Reshaping a minibinder against a bacterial SCP2 domain-containing protein

The starting design was a helical minibinder of 69 residues with no reliably predicted position on its target, a bacterial SCP2 domain-containing protein.

Target sequence: MRLSLLLFLLSVKLKMAAKTNEAFQNYIGTIELKILIKTANNRWGRLFVFDKGKVSSIGGANHISDAALVWSDPGSAFSVMLKGTEEASFNAAAKGKLKVEGMAYYIQWFNDAVKIIM

Starting binder: SEEVRKEIERALRRISRELARNAKSPEAERLRREIEENIEGFRGHPSPFWFLIAAENYAREAREILAAA

Backbone model:
């Protein structure tokens, strides 16, 4: 599935940045945080784990997390994430295609982390 | 902007008060707690973007809880 590949590639970029990108290393520091990106039907997802300077991920949607981005369907998730703009994400949320579960400020933190490596 | 963040905060506090008056469920208490934690977490943040998205989600969830009460 295209969404699963996109999430995996994101995890590889984040993991590499944790090893090689000084700005990213300084930003994530020693934080302990679990961010889940998934579809509402729990068919597709990936958990991103930040653990004391290391980044890892686990495929699937059935994970406990500190915050989650929940997409109505994998097509919307893929399309919006590929565009990568705040406008695209906001429009998706306004249409009910994107929801935040848990602590939304952790989602902001995650997005800021991703912006560093893009 | 700071003005947008304050407007979102006011809307969320209104929702929290309505929940307190009209719903006594564990779901309502959890939502009220989560709203307050997010308001505090976003205090001083330069971008209100994810705060606005969260607020829309909370408003929708609050309507569902109030309808079930």
């Amino acid at each position: 599935m295209r969404l699963s590949l996109l999430l995996f590639l994101l995890s590889v970029k984040l993991k590499m940045a944790a090893k090689t990108n000084e700005a990213f290393q300084n930003y994530i520091g020693t934080i302990e945080l679990k961010i889940l990106i998934k579809t509402a039907n729990n068919r597709w997802g990936r958990l991103f784990v930040f653990d004391k300077g290391k980044v890892s991920s686990i495929g699937g949607a059935n994970h406990i997390s500190d915050a989650a981005l929940v997409w109505s369907d994998p097509g919307s998730a893929f399309s919006v994430m590929l565009k990568g703009t705040e406008e695209a994400s906001f429009n998706a949320a306004a249409k009910g295609k994107l929801k935040v579960e848990g602590m939304a400020y952790y989602i902001q933190w995650f997005n800021d982390a991703v912006k560093i490596i893009m | 902007s700071e003005e947008v963040r304050k407007e979102i905060e006011r809307a969320l506090r209104r929702i929290s008060r309505e929940l307190a008056r009209n719903a006594k469920s564990p779901e309502a208490e959890r939502l009220r707690r989560e709203i307050e934690e997010n308001i505090e977490g976003f205090r001083g943040h330069p971008s209100p973007f994810w705060f606005l998205i969260a607020a829309e989600n909370y408003a929708r969830e609050a309507r569902e809880i109030l309808a079930a009460a």

Every structure and effect on binding here was a computational prediction, and none was measured. Each candidate was built from and compared with the baseline, the best design up to that point. Residues belong to the binder unless marked as the target's.

1. N38W and H45N versus the baseline: weaker predicted binding. An indole replaced a small amide in helix 2, and a loop histidine became asparagine. Neither design had a dependable placement, so contacts could not explain the decline.

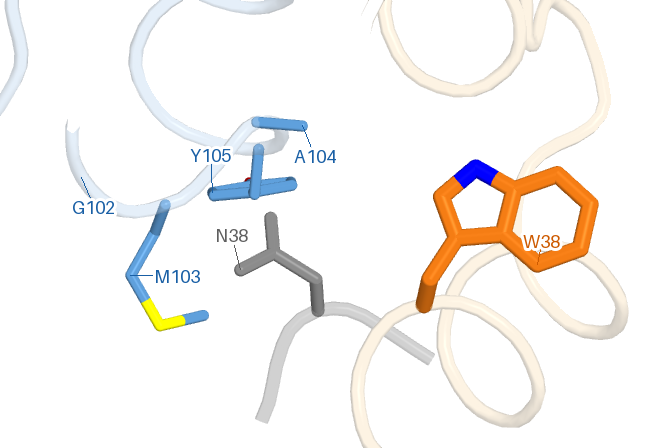
N38W is shown with the old side chain gray, the new one orange, and target G102, M103, A104 and Y105 blue. The close-ups each come from a single predicted structure, whose polar contacts are dashed; the discussion ignores those that don't recur across predictions.

2. With S47G and P48V, predicted affinity increased greatly. The binder now settled into a defined position, although both loop residues only grazed target Q108. Adding glycine and removing proline may have freed the neighboring backbone at F49 and W50 to form its hydrogen bonds with target Q108. Both substitutions were carried forward.

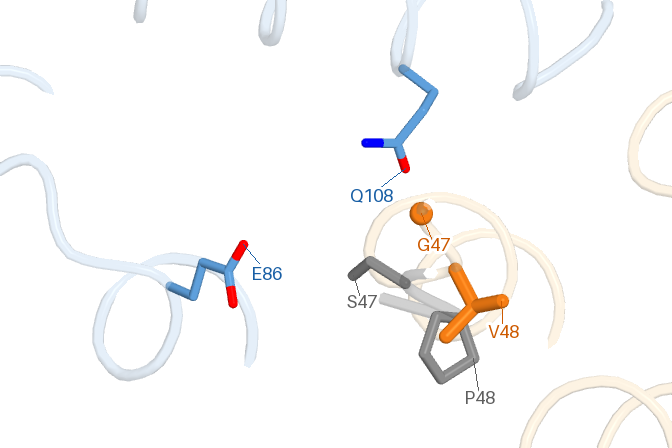
S47G and P48V are shown with target E86 and Q108.

3. When N38L and F42N were made, modelled binding went down. N38 had rested against target M103 and hydrogen-bonded to the backbone of target A104, a bond that leucine's side chain cannot make. F42 had covered target A104, Y105 and Q108, whereas asparagine offered a hydrogen bond to the backbone of target Y105, apparently too little compensation.

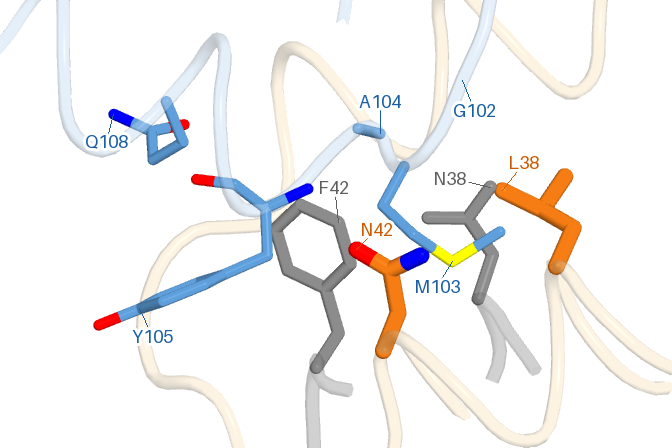
F42N and N38L are shown with target M103, A104, Y105 and Q108.

4. The computed outcome for E37Q, F42V and F49W, relative to the baseline, was a loss. Q37 lacked glutamate's hydrogen bond to target Y105, and the short V42 made no lasting contact. W49 kept the backbone bond to target Q108 and stayed against target E86 and F90, exchanging target S89 for E87. A looser helix 2 was a plausible cause.

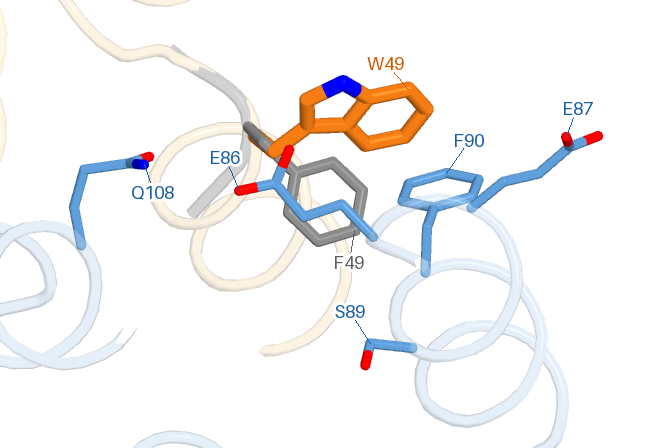
F49W is shown with target E86, E87, S89, F90 and Q108.

5. For the binder carrying G41L, W50E and L52I, predicted association was strongly disfavored. G41 had skimmed target Y105, and L52 had leaned on target F90. W50 had nestled among target L69, L98, V100, I107, Q108 and N111. The candidate had no reliable placement, perhaps because this largely hydrophobic pocket would poorly accommodate a carboxylate.

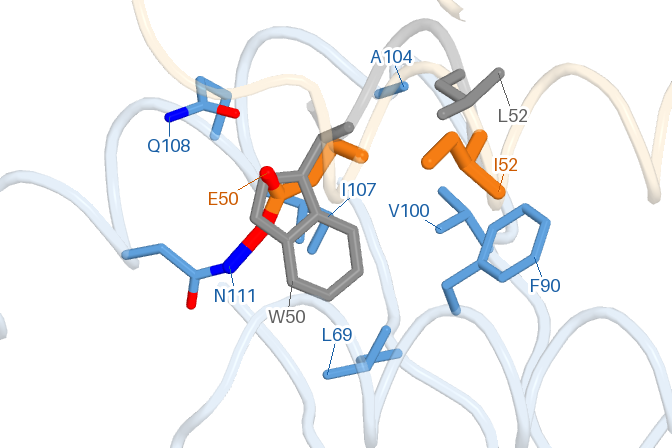
W50E and L52I are shown with target L69, F90, V100 and I107.

6. The E37L, N38T and N57E candidate was expected to bind far less avidly than the baseline. All three original side chains had made hydrogen bonds: E37 to target Y105, N38 to the backbone of target A104, and N57 to the backbone of target L98 and V100. Glutamate lacks asparagine's amide donor, which may partly explain why the binder's position became uncertain.

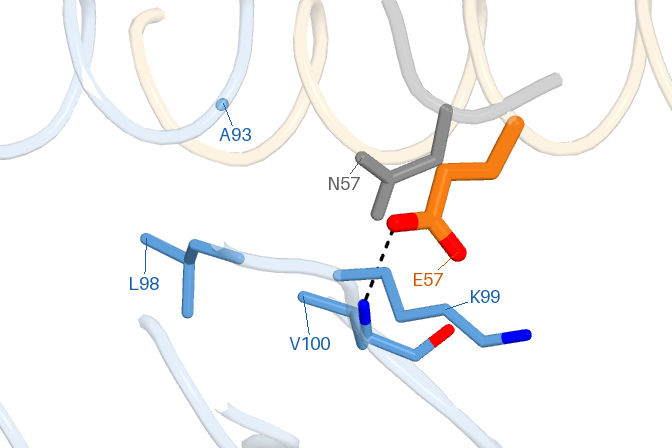
N57E is shown with target A93, L98, K99 and V100.

7. E37R and G47S versus the baseline: weaker in the prediction. Arginine gave up the hydrogen bond to target Y105 and only brushed target M103, which also lost its contact with binder E34. Serine gained a hydrogen bond to target Q108, but an added bond did not ensure a better interface.

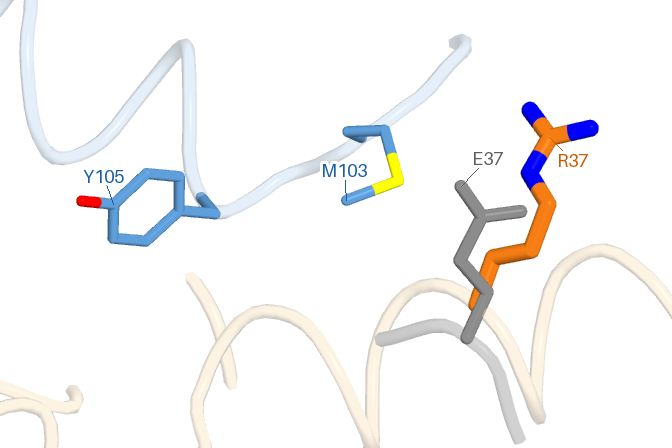
E37R is shown with target M103 and Y105.

8. With E37S, F49I and E61R, computed affinity decreased sharply. E37 had engaged target M103 and Y105, F49 had lain against target E86, S89 and F90, and E61 had just reached target K99. No trustworthy arrangement remained. Losing the flat aromatic ring may have mattered, though its effect was not separated from the two charge changes.

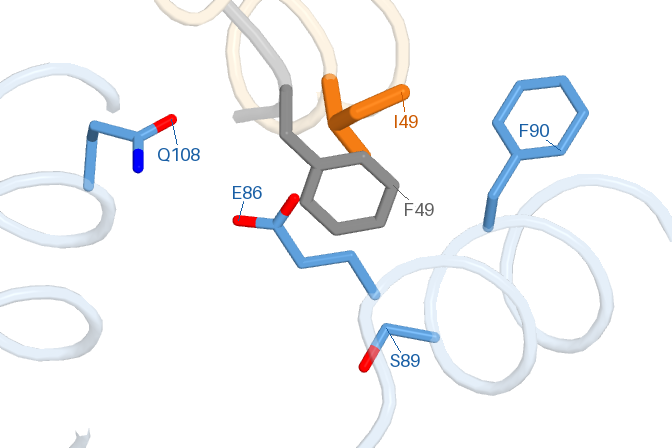
F49I is shown with target E86, S89, F90 and Q108.

9. When R30E, L52K and R60I were made, predicted binding went up substantially. Position 30 made no lasting target contact before or after. K52 preserved leucine's contact with target F90, plausibly through its methylene chain. I60 traded arginine's hydrogen bond to the backbone of target A94 for light contact with target A93 and A94, while binder E56 newly met target F90. These modest shifts did not clearly explain so large a gain. All three substitutions joined the baseline.

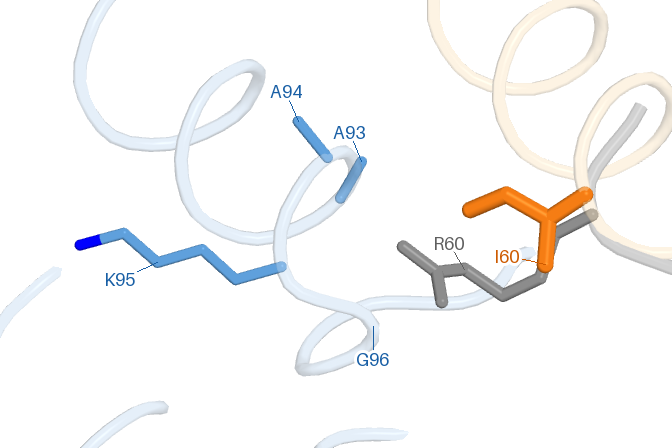
R60I is shown with target A93, A94, K95 and G96.

10. The modelled outcome for G41L, F49M and I60V was a large loss. L41 pressed against target Y105, V60 fell out of steady contact, and M49 kept phenylalanine's packing partners. However, positions 49 and 50 both lost their backbone hydrogen bonds to target Q108, and E56 left target F90 and A93, suggesting that helix 3 sat less well.

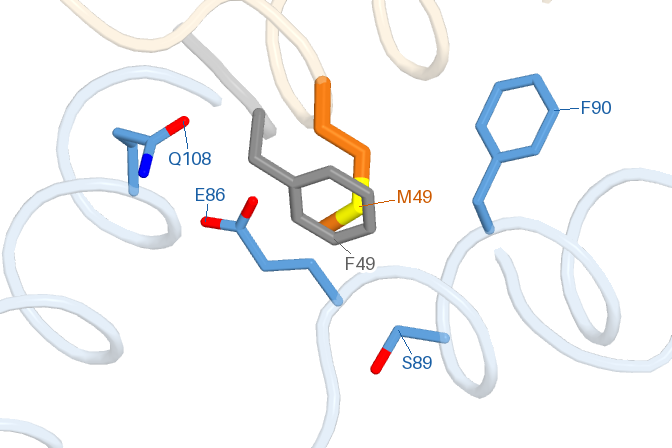
F49M is shown with target E86, S89, F90 and Q108.

11. For the binder carrying E37F, H45L and V48T, computed association was heavily disfavored. E37 had rested on target M103 and H45 on target Q108, which V48 also touched lightly. The candidate could not be placed with confidence, leaving the responsible substitution unclear.

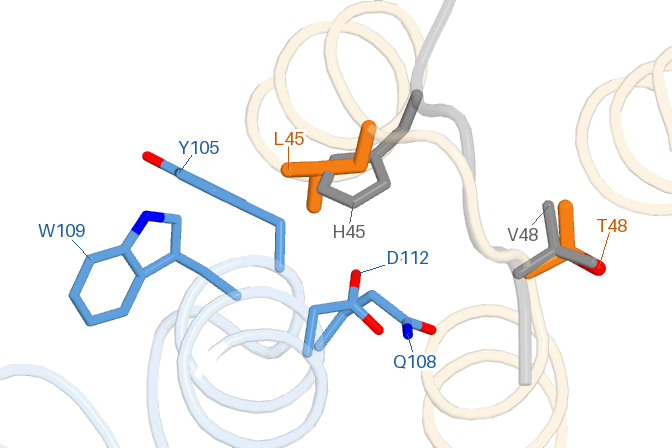
H45L and V48T are shown with target Y105, Q108, W109 and D112.

12. The F51L, I53V and A59S candidate was expected to bind more avidly than the baseline. L51 gave up a faint contact with target Q108. Where I53 had packed against target F90 and A93, valine only skimmed target A93 and V100, and position 59 stayed off the interface. The contacts did not explain the gain, though less bulk may have helped helix 3 settle. All three substitutions were kept.

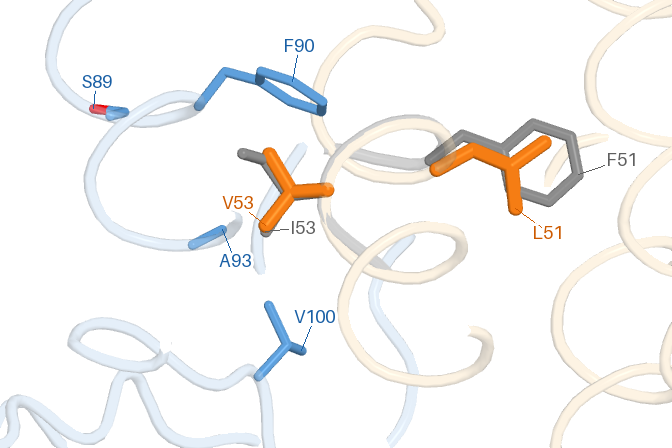
I53V and F51L are shown with target S89, F90, A93 and V100.

13. E37R, N38F and G47S versus the baseline: much weaker predicted binding. E37 and N38 had both contacted target M103, and G47 had grazed target Q108. The binder no longer had a defined position. As with leucine at 38, losing asparagine's hydrogen bond to the backbone of target A104 was a possible contributor.

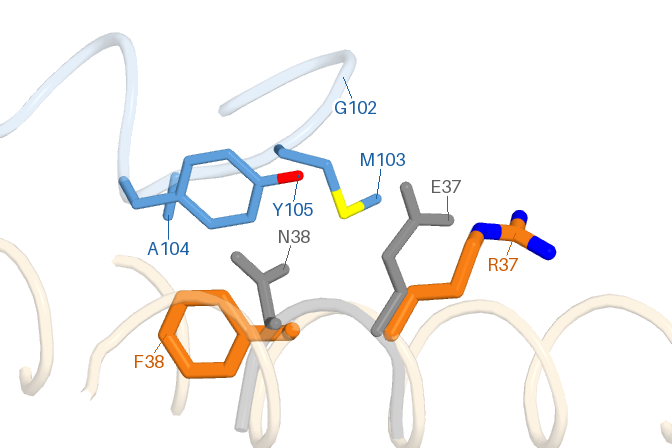
N38F and E37R are shown with target M103, A104 and Y105, with the variant overlaid on the earlier design's pose.

14. With G41R, G47K and E56I, modelled affinity decreased greatly. Replacing glycines that had scarcely reached the target, R41 met target Y105 and hydrogen-bonded to target Y106, while K47 formed a salt bridge with target D112. I56 retained target F90 and A93 but lost target A94. The cost of replacing the glycines or glutamate apparently outweighed the new polar contacts.

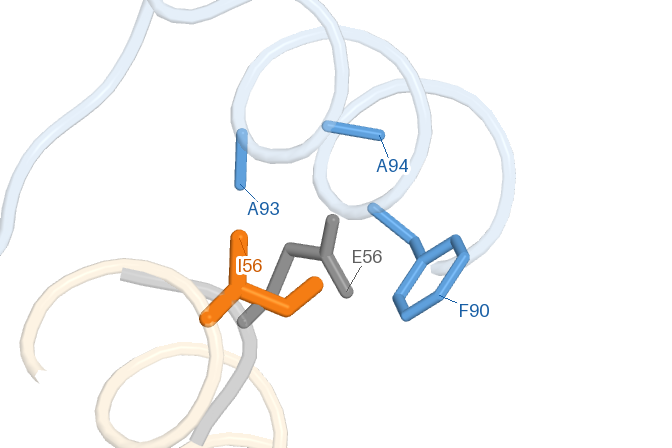
E56I is shown with target F90, A93 and A94.

15. When K52V, A54L and I60M were made, predicted binding went down steeply. V52 stayed on target F90, and M60 added a glancing contact with target G96. L54 pressed on target V100 and A104, where alanine had only brushed the latter. Meanwhile, E34 lost target M103 and E56 lost target A93, so the added bulk may have wedged the surfaces apart.

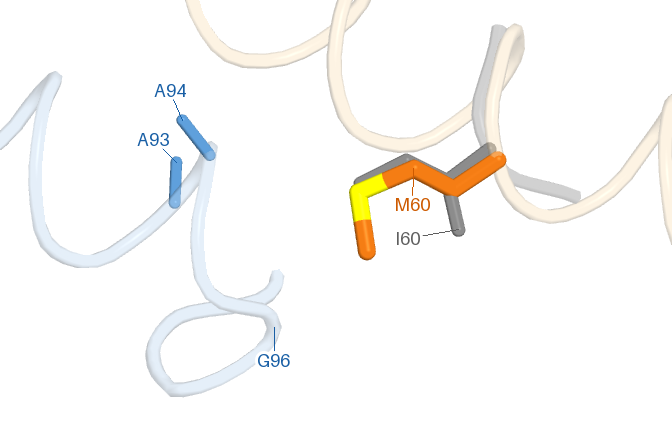
I60M is shown with target A93, A94 and G96.

16. The computed outcome for F42M and E56V was a loss. Methionine still reached target A104, Y105 and Q108, but E34 and N38 no longer packed against target M103. V56, like isoleucine before it, missed target A94. The rigid ring at 42, the longer side chain at 56, or both probably fitted better.

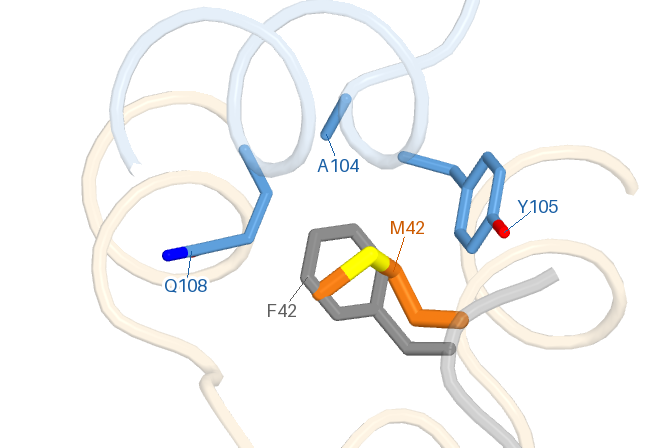
F42M is shown with target A104, Y105 and Q108.

17. For the binder carrying G41R, H45K and E56I, predicted association was strongly disfavored. G41 had lain near target Y105, H45 against target Q108, and E56 across target F90, A93 and A94. No dependable placement survived. Candidate 14 shared G41R and E56I, which cast suspicion on that pair without isolating either.

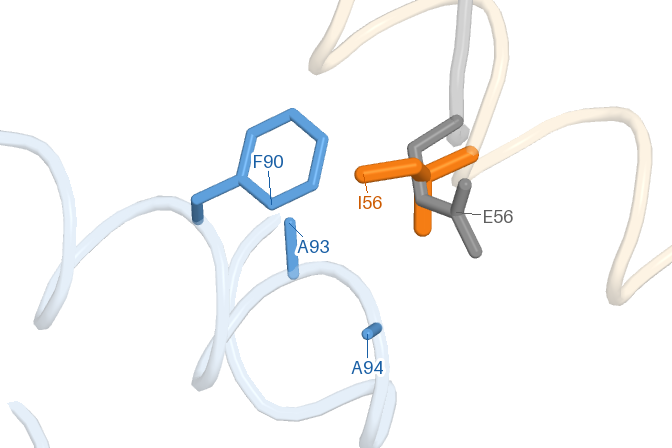
E56I is shown with target F90, A93 and A94.

The best design overall was candidate 12, carrying R30E, S47G, P48V, F51L, L52K, I53V, A59S and R60I. It had a confidently modelled interface and was predicted to bind far better than the start.

Final binder: SEEVRKEIERALRRISRELARNAKSPEAEELRREIEENIEGFRGHPGVFWLKVAAENYSIEAREILAAA

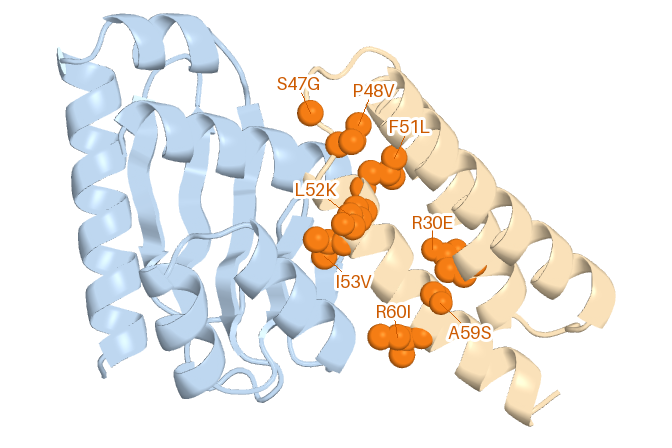
The final complex is shown with the target pale blue, the binder pale orange, and side chains that differ from the start as orange spheres.

For this target, the predictions favored an aromatic core: W50 in the pocket lined by target L69, L98, V100 and I107, F49 beside target F90, and F42 over target A104 and Y105. Around it, they favored asparagines at 38 and 57 bonding to the target's backbone, glutamates at 34 and 37 against target M103, and H45 on target Q108. K52 and E56 supplied long side chains along target F90. The preferred loop held G47 and V48, next to the backbone bonds from 49 and 50 to target Q108.

The predictions disfavored candidates that replaced those aromatics or asparagines, altered E37 or H45, enlarged G41, G47 or A54, or put a short branched residue at 56, even when new contacts appeared. Because substitutions always came in groups, each single-position preference remained an inference.